A histidine, set between a cluster of nonpolar side chains and a neighbouring tyrosine, distinguishes this binding site on ClpS, the ATP-dependent Clp protease adapter protein of Acinetobacter baylyi. The binder is an antibody Fv. Every structure and binding outcome here is computed, and none comes from measurement.

Target sequence: MGDSQSDEPEGDIAVQTAPPELKRPPLYAVVLLNDDYTPMDFVIEILQQYFALNLDQATQVMLTVHYEGKGVAGVYPRDIAETKANQVNNYARSQGHPLLCQIEPKD

Starting Fv: VH: EVQLVESGGGLVQPGRSLRLSCTASGFTFSDYWMDWVRQAPGKGLEWVAEIMPKLLIGHTEYAESVKGRFTISRDDSKSIVYLQMNSLRTEDTALYYCTRTDMGFRMNRGIEGMDVWGKGTTVTVSS VL: DIQMTQSPSSVSASVGDRVTITCRASQSVRNHLNWYQQKPGKAPKLLIYKVSNLHSGVPSRFSGSGSGTDFTLTISSLQPEDFASYFCQQRSPTGRTFGGGTKVEME

Here is the predicted structure of the unmutated complex.
Amino acid sequence: MGDSQSDEPEGDIAVQTAPPELKRPPLYAVVLLNDDYTPMDFVIEILQQYFALNLDQATQVMLTVHYEGKGVAGVYPRDIAETKANQVNNYARSQGHPLLCQIEPKD
Amino acid sequence: EVQLVESGGGLVQPGRSLRLSCTASGFTFSDYWMDWVRQAPGKGLEWVAEIMPKLLIGHTEYAESVKGRFTISRDDSKSIVYLQMNSLRTEDTALYYCTRTDMGFRMNRGIEGMDVWGKGTTVTVSS
Amino acid sequence: DIQMTQSPSSVSASVGDRVTITCRASQSVRNHLNWYQQKPGKAPKLLIYKVSNLHSGVPSRFSGSGSGTDFTLTISSLQPEDFASYFCQQRSPTGRTFGGGTKVEME
Repeated sequence: MGDSQSDEPEGDIAVQTAPPELKRPPLYAVVLLNDDYTPMDFVIEILQQYFALNLDQATQVMLTVHYEGKGVAGVYPRDIAETKANQVNNYARSQGHPLLCQIEPKD
Repeated sequence: EVQLVESGGGLVQPGRSLRLSCTASGFTFSDYWMDWVRQAPGKGLEWVAEIMPKLLIGHTEYAESVKGRFTISRDDSKSIVYLQMNSLRTEDTALYYCTRTDMGFRMNRGIEGMDVWGKGTTVTVSS
Repeated sequence: DIQMTQSPSSVSASVGDRVTITCRASQSVRNHLNWYQQKPGKAPKLLIYKVSNLHSGVPSRFSGSGSGTDFTLTISSLQPEDFASYFCQQRSPTGRTFGGGTKVEME
């Protein structure tokens, strides 16, 4: 039987043993899509600022976006993934860049 | 005139080290990705290493055959790219070319091909 | 690592012939595929970048096509100066692998 996550106590997720079965939230990948105009160093900045990647990790994801057309910046529960995508898109537009950030079901 | 001039090749024994230099002129060196590509006598081309501009942290990539033994670096103030070759083996014997690539500053605007090559410098590793 | 299989390894041809050289990647490289020409004793020279774009000064008898894993270089009417070796090259996040080369020689 698969794991499930339902309501949690306030504050932090406290690990509680089964039964009842714990329900895990569906996870979403936050992806960046390639385009012709966004500067490469801006993509690195985004990855460090919004996804806490170090410079080497951010560079690798930027290269994946460049070579493969899209790259995963991070994996989160849906509400967090949506928030990060919105933050990235808003910031990119405020800086005049077309970078598009979307979410996808991890599975 | 755009040029790349390699130097530092020679005859060395297995297990020794050698440092190659490539001096660039005629273009804005700091904007370009730089590579080393080698060619063993009578053989095809083998990519060795690449270094990005300092704007992209000078990130480096290596062919698996040289990883851990070779180090690529750049000095933008002198417009030189280096290849430090340690623990040389006989299979490292080759003509070593320096090349440049215009990847562009934006995510998808570069040529991405190695558009300028030097004439190469020969490294011979034998007992 | 992405492996590049280039064929044929050699071809004998006459001036005026149509010559076709193929490269196959072990996994998709999308459009990150370049072609180079090398004459004996000389450095390689970029012919085609990103599958089908002719580099400056390359004659229109050269063309490139393909996508993903299967790529073709075509010389529509072989000229005396086209007897040379030809190499494809992929770019990916971790590799810049060349094909094994194709020697085009006079029949």

Heavy- and light-chain residues carry the prefixes H: and L:, and target residues carry none. Numbering is sequential along each chain. In the starting model, CDR-H3 runs along the target's Asp36–Pro39 loop and inserts H:Met107 among Thr38, Met40, Val43, Met62, Val65 and His66. CDR-H2 covers the helix around Thr59, and the light chain surrounds Tyr67. Each mutant is built on and compared with the baseline, the best design so far, and its mutations are carried forward only where stated.

The mutant with leucine in place of L:Ser92 and tyrosine in place of L:Pro93 should bind less avidly than the baseline. The proline rests against Tyr67 and Glu68, whereas the new residues reach Phe42, Glu45, Gln95 and His97 in a different pose. The bulkier CDR-L3 may not fit the original arrangement.

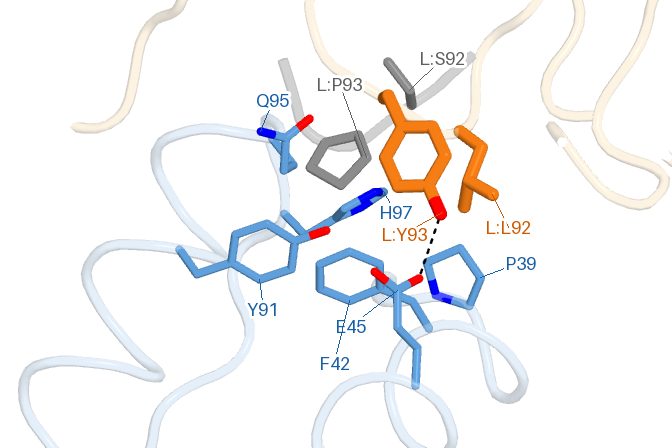
Leucine at L:92 and tyrosine at L:93 near Phe42, Glu45 and His97, with the old binder overlaid on the new pose (old side chains gray, new orange, target blue). Throughout, dashed lines are the polar contacts of just the one model drawn; a bond that most other predictions lack is treated as absent in the text.

The variant with glycine in place of H:Phe105 and phenylalanine in place of L:His32 is predicted to be no different in binding. Position H:105 bonds to Met40 through its backbone, which glycine also provides. L:Phe32 gives up the histidine's hydrogen bonds to the His66 and Tyr67 backbone but lies against both residues.

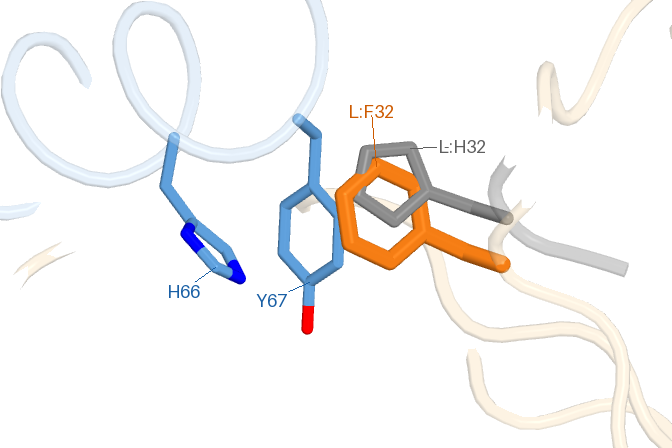
Phenylalanine in place of L:His32, beside His66 and Tyr67.

For lysine in place of H:Arg109 and aspartate in place of H:Glu112, predicted binding is steady. Lysine meets Asp36 as arginine does. The shorter aspartate loses the hydrogen bond to His66, perhaps offset by a new backbone bond between H:Asn108 and Asp35.

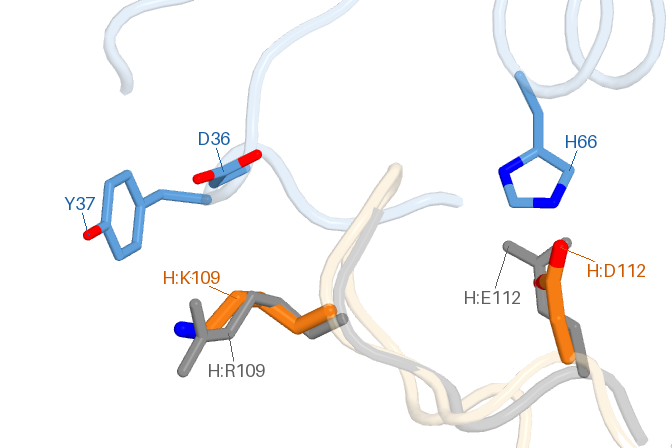
Lysine at H:109 and aspartate at H:112, with Asp36, Tyr37 and His66.

Tyrosine in place of H:Met103, with asparagine in place of H:Arg106, is expected to weaken the complex. Position H:103 trades His66 for Met40. Asparagine still touches Tyr37 but lacks the arginine's bond to its backbone and contact with Thr38, probably for want of reach. Either mutation could be responsible.

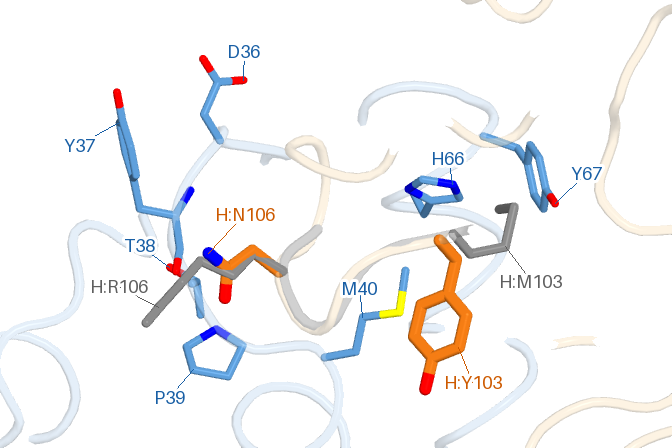
Tyrosine at H:103 and asparagine at H:106, with Tyr37, Thr38, Met40 and His66.

With methionine in place of H:Leu55 and lysine in place of H:Arg106, the binder may well bind just as before in the model. Either residue at H:55 only grazes Asp41. Lysine drops the bond to the Tyr37 backbone but stretches along Tyr37 and Pro39, suggesting that a long, flexible cation suffices.

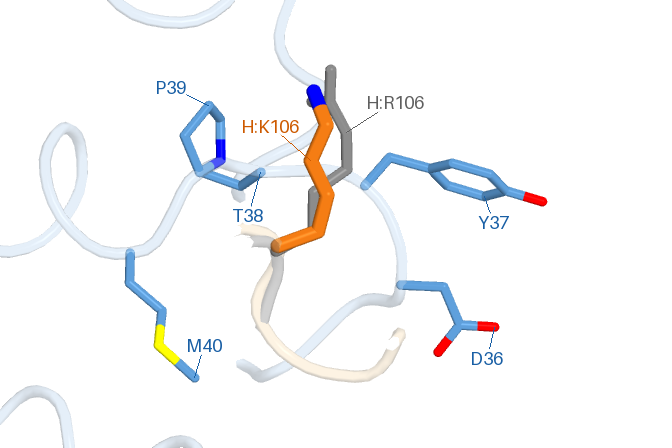
Lysine in place of H:Arg106, beside Tyr37, Thr38 and Pro39.

The mutant with glutamine in place of H:His59 and lysine in place of H:Arg109 is predicted to bind more avidly, and becomes the baseline. Glutamine stays against Thr59 without the histidine's hydrogen bond to Gln60, and lysine preserves the Asp36 contact. These contacts do not explain the gain.

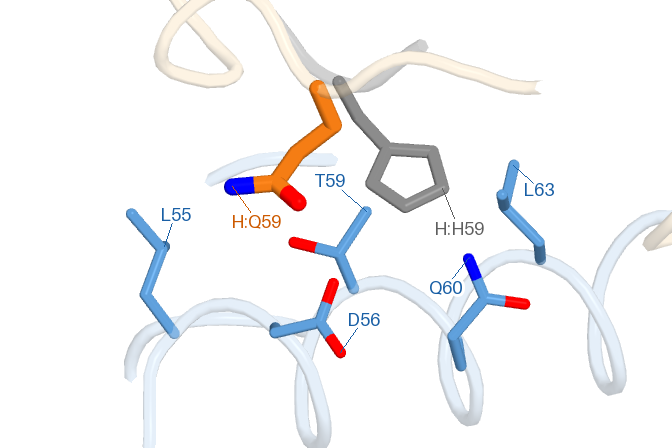
Glutamine in place of H:His59, near Thr59 and Gln60.

The variant with isoleucine in place of H:Met103 and phenylalanine in place of L:His32 is modelled as a weaker binder. Branched isoleucine only skims His66, where methionine rests, and phenylalanine keeps Tyr67 but loses His66 and the hydrogen bonds to both residues. Poorer coverage of His66 is a plausible cause.

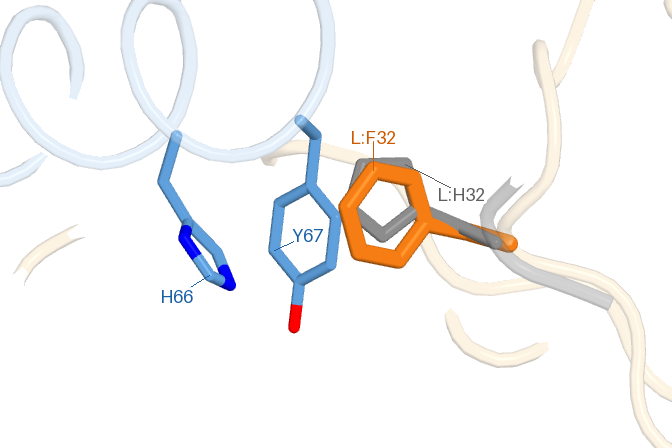
Phenylalanine at L:32, with His66 and Tyr67.

For arginine in place of H:Phe105 and phenylalanine in place of H:Met107, computed binding is steady. Arginine adds a salt bridge to Asp41, and phenylalanine occupies the methionine's nonpolar pocket, with the backbone bonds to Met40 and Thr38 intact. Losses elsewhere, including the contact of H:Met103 with His66, may cancel any benefit.

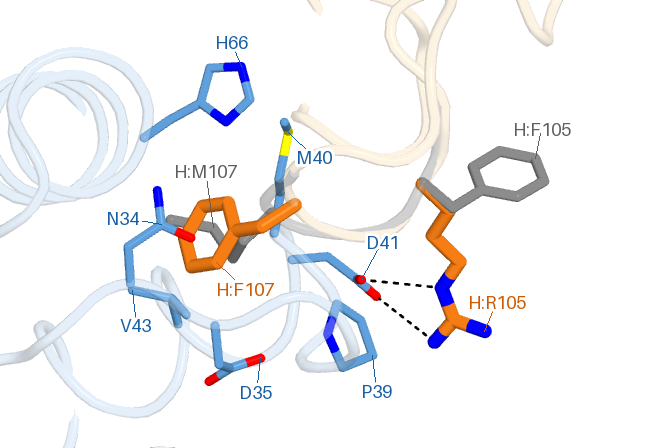
Arginine at H:105 and phenylalanine at H:107, with Met40, Asp41, Val43 and His66.

Tyrosine in place of H:Glu112, with valine in place of L:His32, is expected to weaken the complex greatly. Both original residues form hydrogen bonds with His66, so removing them together may unseat the binder. The mutant cannot be placed reliably on the target, leaving its contacts unknown.

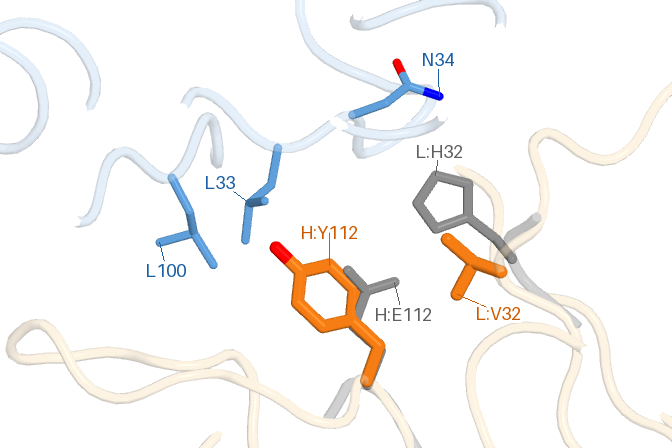
Tyrosine at H:112 and valine at L:32, with Leu33, Asn34 and Leu100, the old binder overlaid on the new pose.

With arginine in place of H:Phe105, phenylalanine in place of H:Met107 and phenylalanine in place of L:His32, the modelled binder may well bind less avidly. The heavy-chain pair alone is neutral, so L:Phe32 accounts for the decline in this setting, although it is tolerated alongside H:Gly105. The histidine's hydrogen bonds disappear, as do the backbone bonds of H:107, and the Asp41 salt bridge does not form.

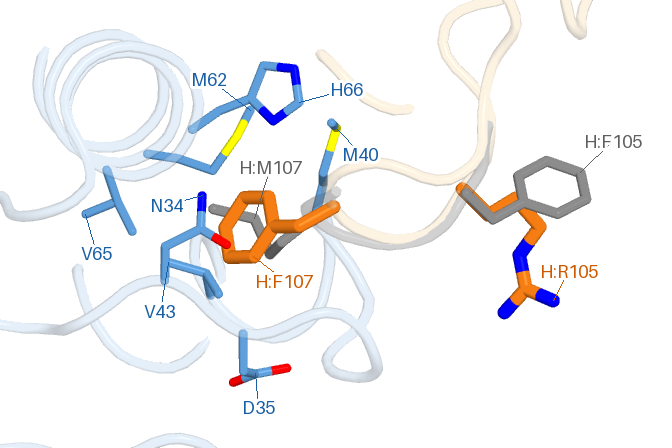
Arginine at H:105 and phenylalanine at H:107, with Asn34, Met40, Met62 and His66.

The mutant with tryptophan in place of H:Arg106 and isoleucine in place of H:Met107 is predicted to bind far less avidly. Tryptophan covers Tyr37 through Pro39 but loses the bond to the Tyr37 backbone, while isoleucine retains the methionine's partners. Farther away, H:Gln59 releases Thr59 and H:Glu61 releases Gln60. The contacts hardly account for so large a drop.

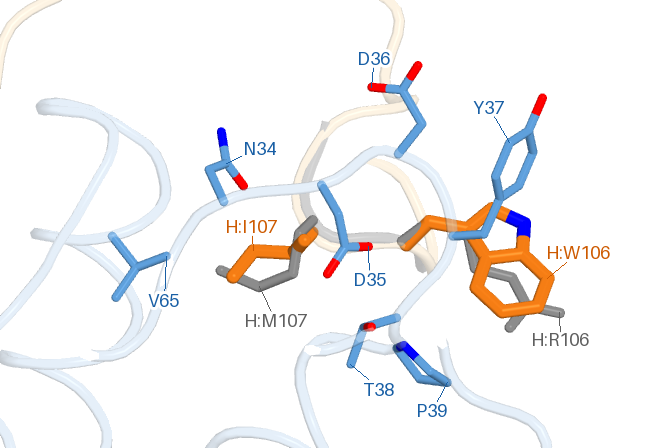
Tryptophan at H:106 and isoleucine at H:107, with Tyr37, Thr38, Pro39 and Val65.

The variant with asparagine in place of H:Trp33 and isoleucine in place of L:Pro93 is no different from the baseline in predicted binding. Asparagine abandons the tryptophan's contact with Leu63, but isoleucine reaches Leu63 while keeping Tyr67. One nonpolar side chain may be standing in for another.

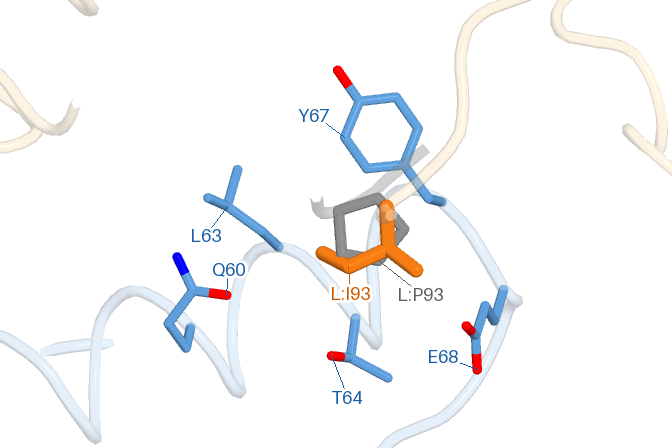
Isoleucine in place of L:Pro93, near Leu63 and Tyr67.

For isoleucine in place of H:Leu56 and tyrosine in place of H:Phe105, modelled binding is steady. Isoleucine draws back from Met40 and Met62, while tyrosine adds contact with Pro39 and a hydrogen bond to Asp41. The effects may balance, or both may be small.

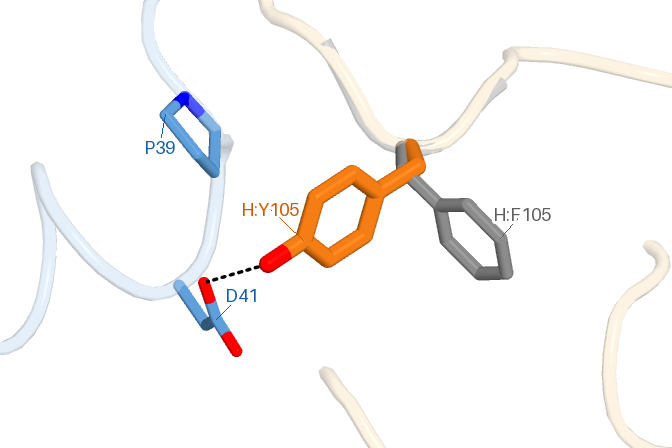
Tyrosine in place of H:Phe105, beside Pro39 and Asp41.

Histidine in place of H:Gln59, leucine in place of H:Phe105 and glycine in place of H:Asn108 are expected to strengthen the complex, and all enter the baseline. The restored histidine regains its bond to Gln60, and leucine keeps the backbone bond to Met40. Glycine replaces the asparagine's bond to Asp36 with one between backbones, possibly because its flexibility lets the loops pair closely. No single mutation can be credited.

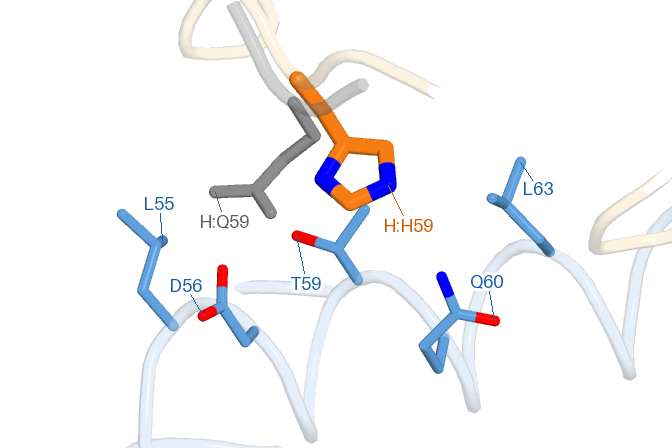
Histidine in place of H:Gln59, near Thr59 and Gln60.

With leucine in place of H:Met52 and asparagine in place of H:Ile57, the modelled binder may well bind slightly more avidly, and both are kept. Leucine largely withdraws from Thr59 and Leu63, asparagine touches the target's Leu55 as isoleucine does, and the hydrogen bonds to Gln60 vanish. The small gain has no evident source in these contacts.

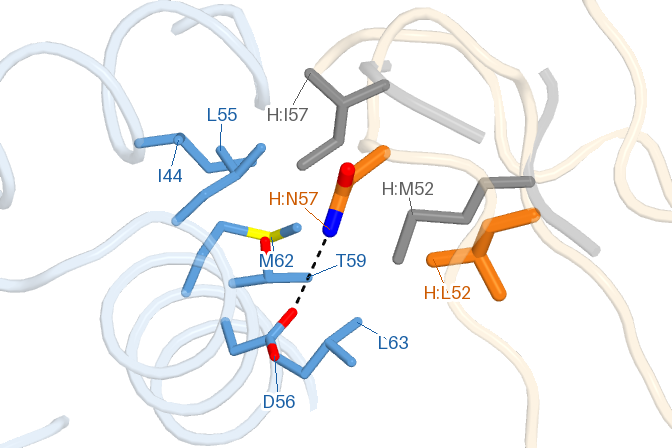
Leucine at H:52 and asparagine at H:57, with the target's Leu55, Thr59 and Leu63.

The mutant with asparagine in place of L:Arg30 and leucine in place of L:Arg91 is predicted to bind less avidly. Asparagine still bonds to the Tyr67 backbone but leaves Glu68, and leucine touches Tyr67 without being able to hydrogen-bond to it. Losing that bond and the positive charge near Glu68 may matter, as may the lapse of the bond between H:Gly108 and Asp36.

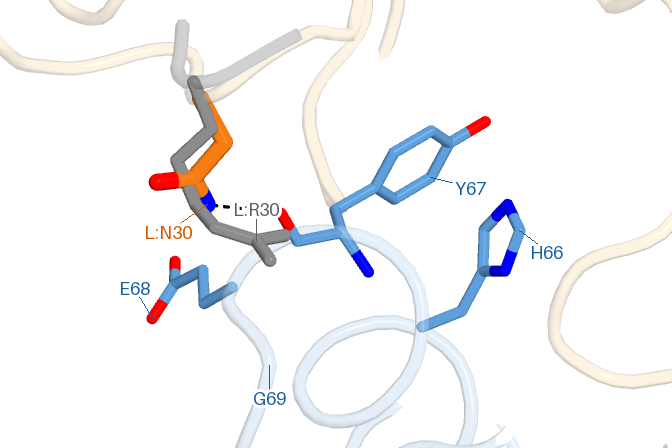
Asparagine in place of L:Arg30, near Tyr67 and Glu68.

The variant with methionine in place of H:Leu52, glycine in place of H:Leu105 and lysine in place of L:Arg30 is no different in computed binding. Methionine recovers Thr59 and Leu63, and glycine maintains the Met40 backbone bond. Lysine loses the bond to Tyr67 but stays against Glu68, consistent with a cation suiting this acidic edge.

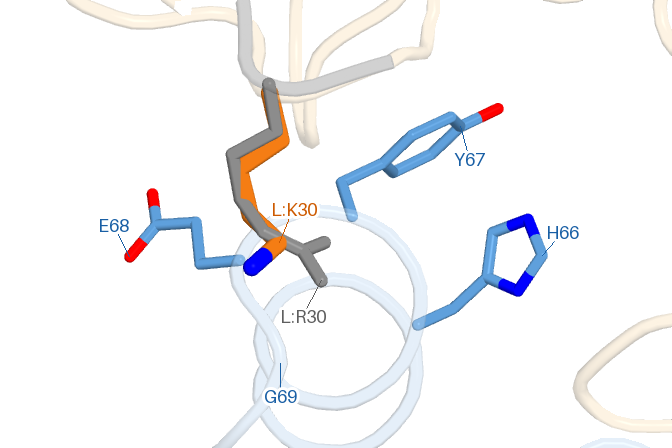
Lysine in place of L:Arg30, near Tyr67 and Glu68.

For arginine in place of H:Leu56, leucine in place of L:Arg91 and leucine in place of L:Ser92, predicted binding is far lower. In the baseline, H:Leu56 lies against Met40 and Asp41, L:Arg91 bonds to Tyr67, and L:Ser92 merely brushes it. No dependable pose emerges, so charge beside Met40, a lost bond and crowding in CDR-L3 remain only possible causes.

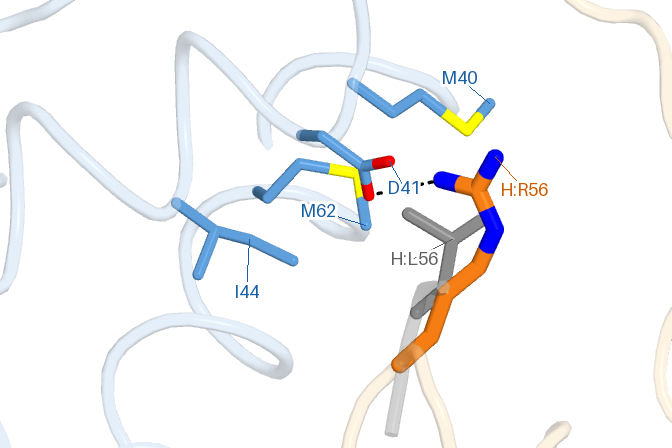
Arginine in place of H:Leu56, with Met40, Asp41, Ile44 and Met62.

The best design overall carries H:Leu52, H:Asn57, H:Leu105, H:Gly108 and H:Lys109 with the original light chain. It is predicted to bind far better than the starting Fv, and its interface is modelled with confidence.

Final Fv: VH: EVQLVESGGGLVQPGRSLRLSCTASGFTFSDYWMDWVRQAPGKGLEWVAEILPKLLNGHTEYAESVKGRFTISRDDSKSIVYLQMNSLRTEDTALYYCTRTDMGLRMGKGIEGMDVWGKGTTVTVSS VL: DIQMTQSPSSVSASVGDRVTITCRASQSVRNHLNWYQQKPGKAPKLLIYKVSNLHSGVPSRFSGSGSGTDFTLTISSLQPEDFASYFCQQRSPTGRTFGGGTKVEME

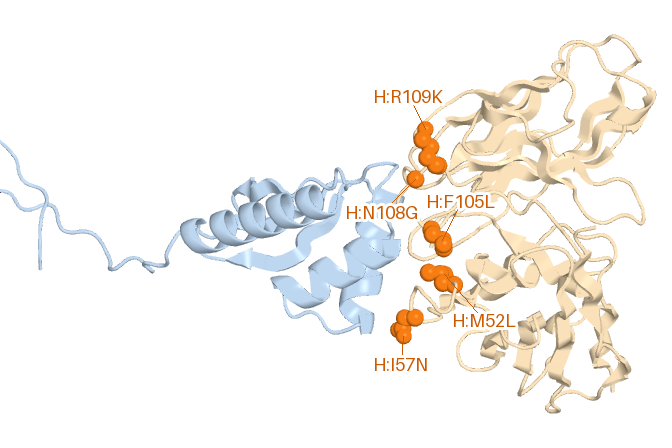
The final complex, with the target pale blue, the binder pale orange and side chains that differ from the start as orange spheres.

Against ClpS, the predictions favor a CDR-H3 that pairs its backbone with Asp36, Thr38 and Met40 and fills the nonpolar pocket from H:107, using methionine or, in some settings, phenylalanine. They favor a long cation at H:106 along Tyr37. Glycine at H:108 and lysine at H:109 appear in improved designs, though neither is tested alone. Position H:105 accepts varied side chains, apparently because its backbone does the work, and hydrogen bonds to Gln60 seem dispensable.

Around His66, Tyr67 and Glu68, the preferred set is methionine at H:103, an acid at H:112, histidine at L:32, arginine at L:91 and a cation at L:30. The changes to avoid, each judged in combination, are removing the polar groups at H:112 and L:32 together, pairing tryptophan at H:106 with isoleucine at H:107, placing arginine at the nonpolar H:56, and putting leucine at L:91 or L:92.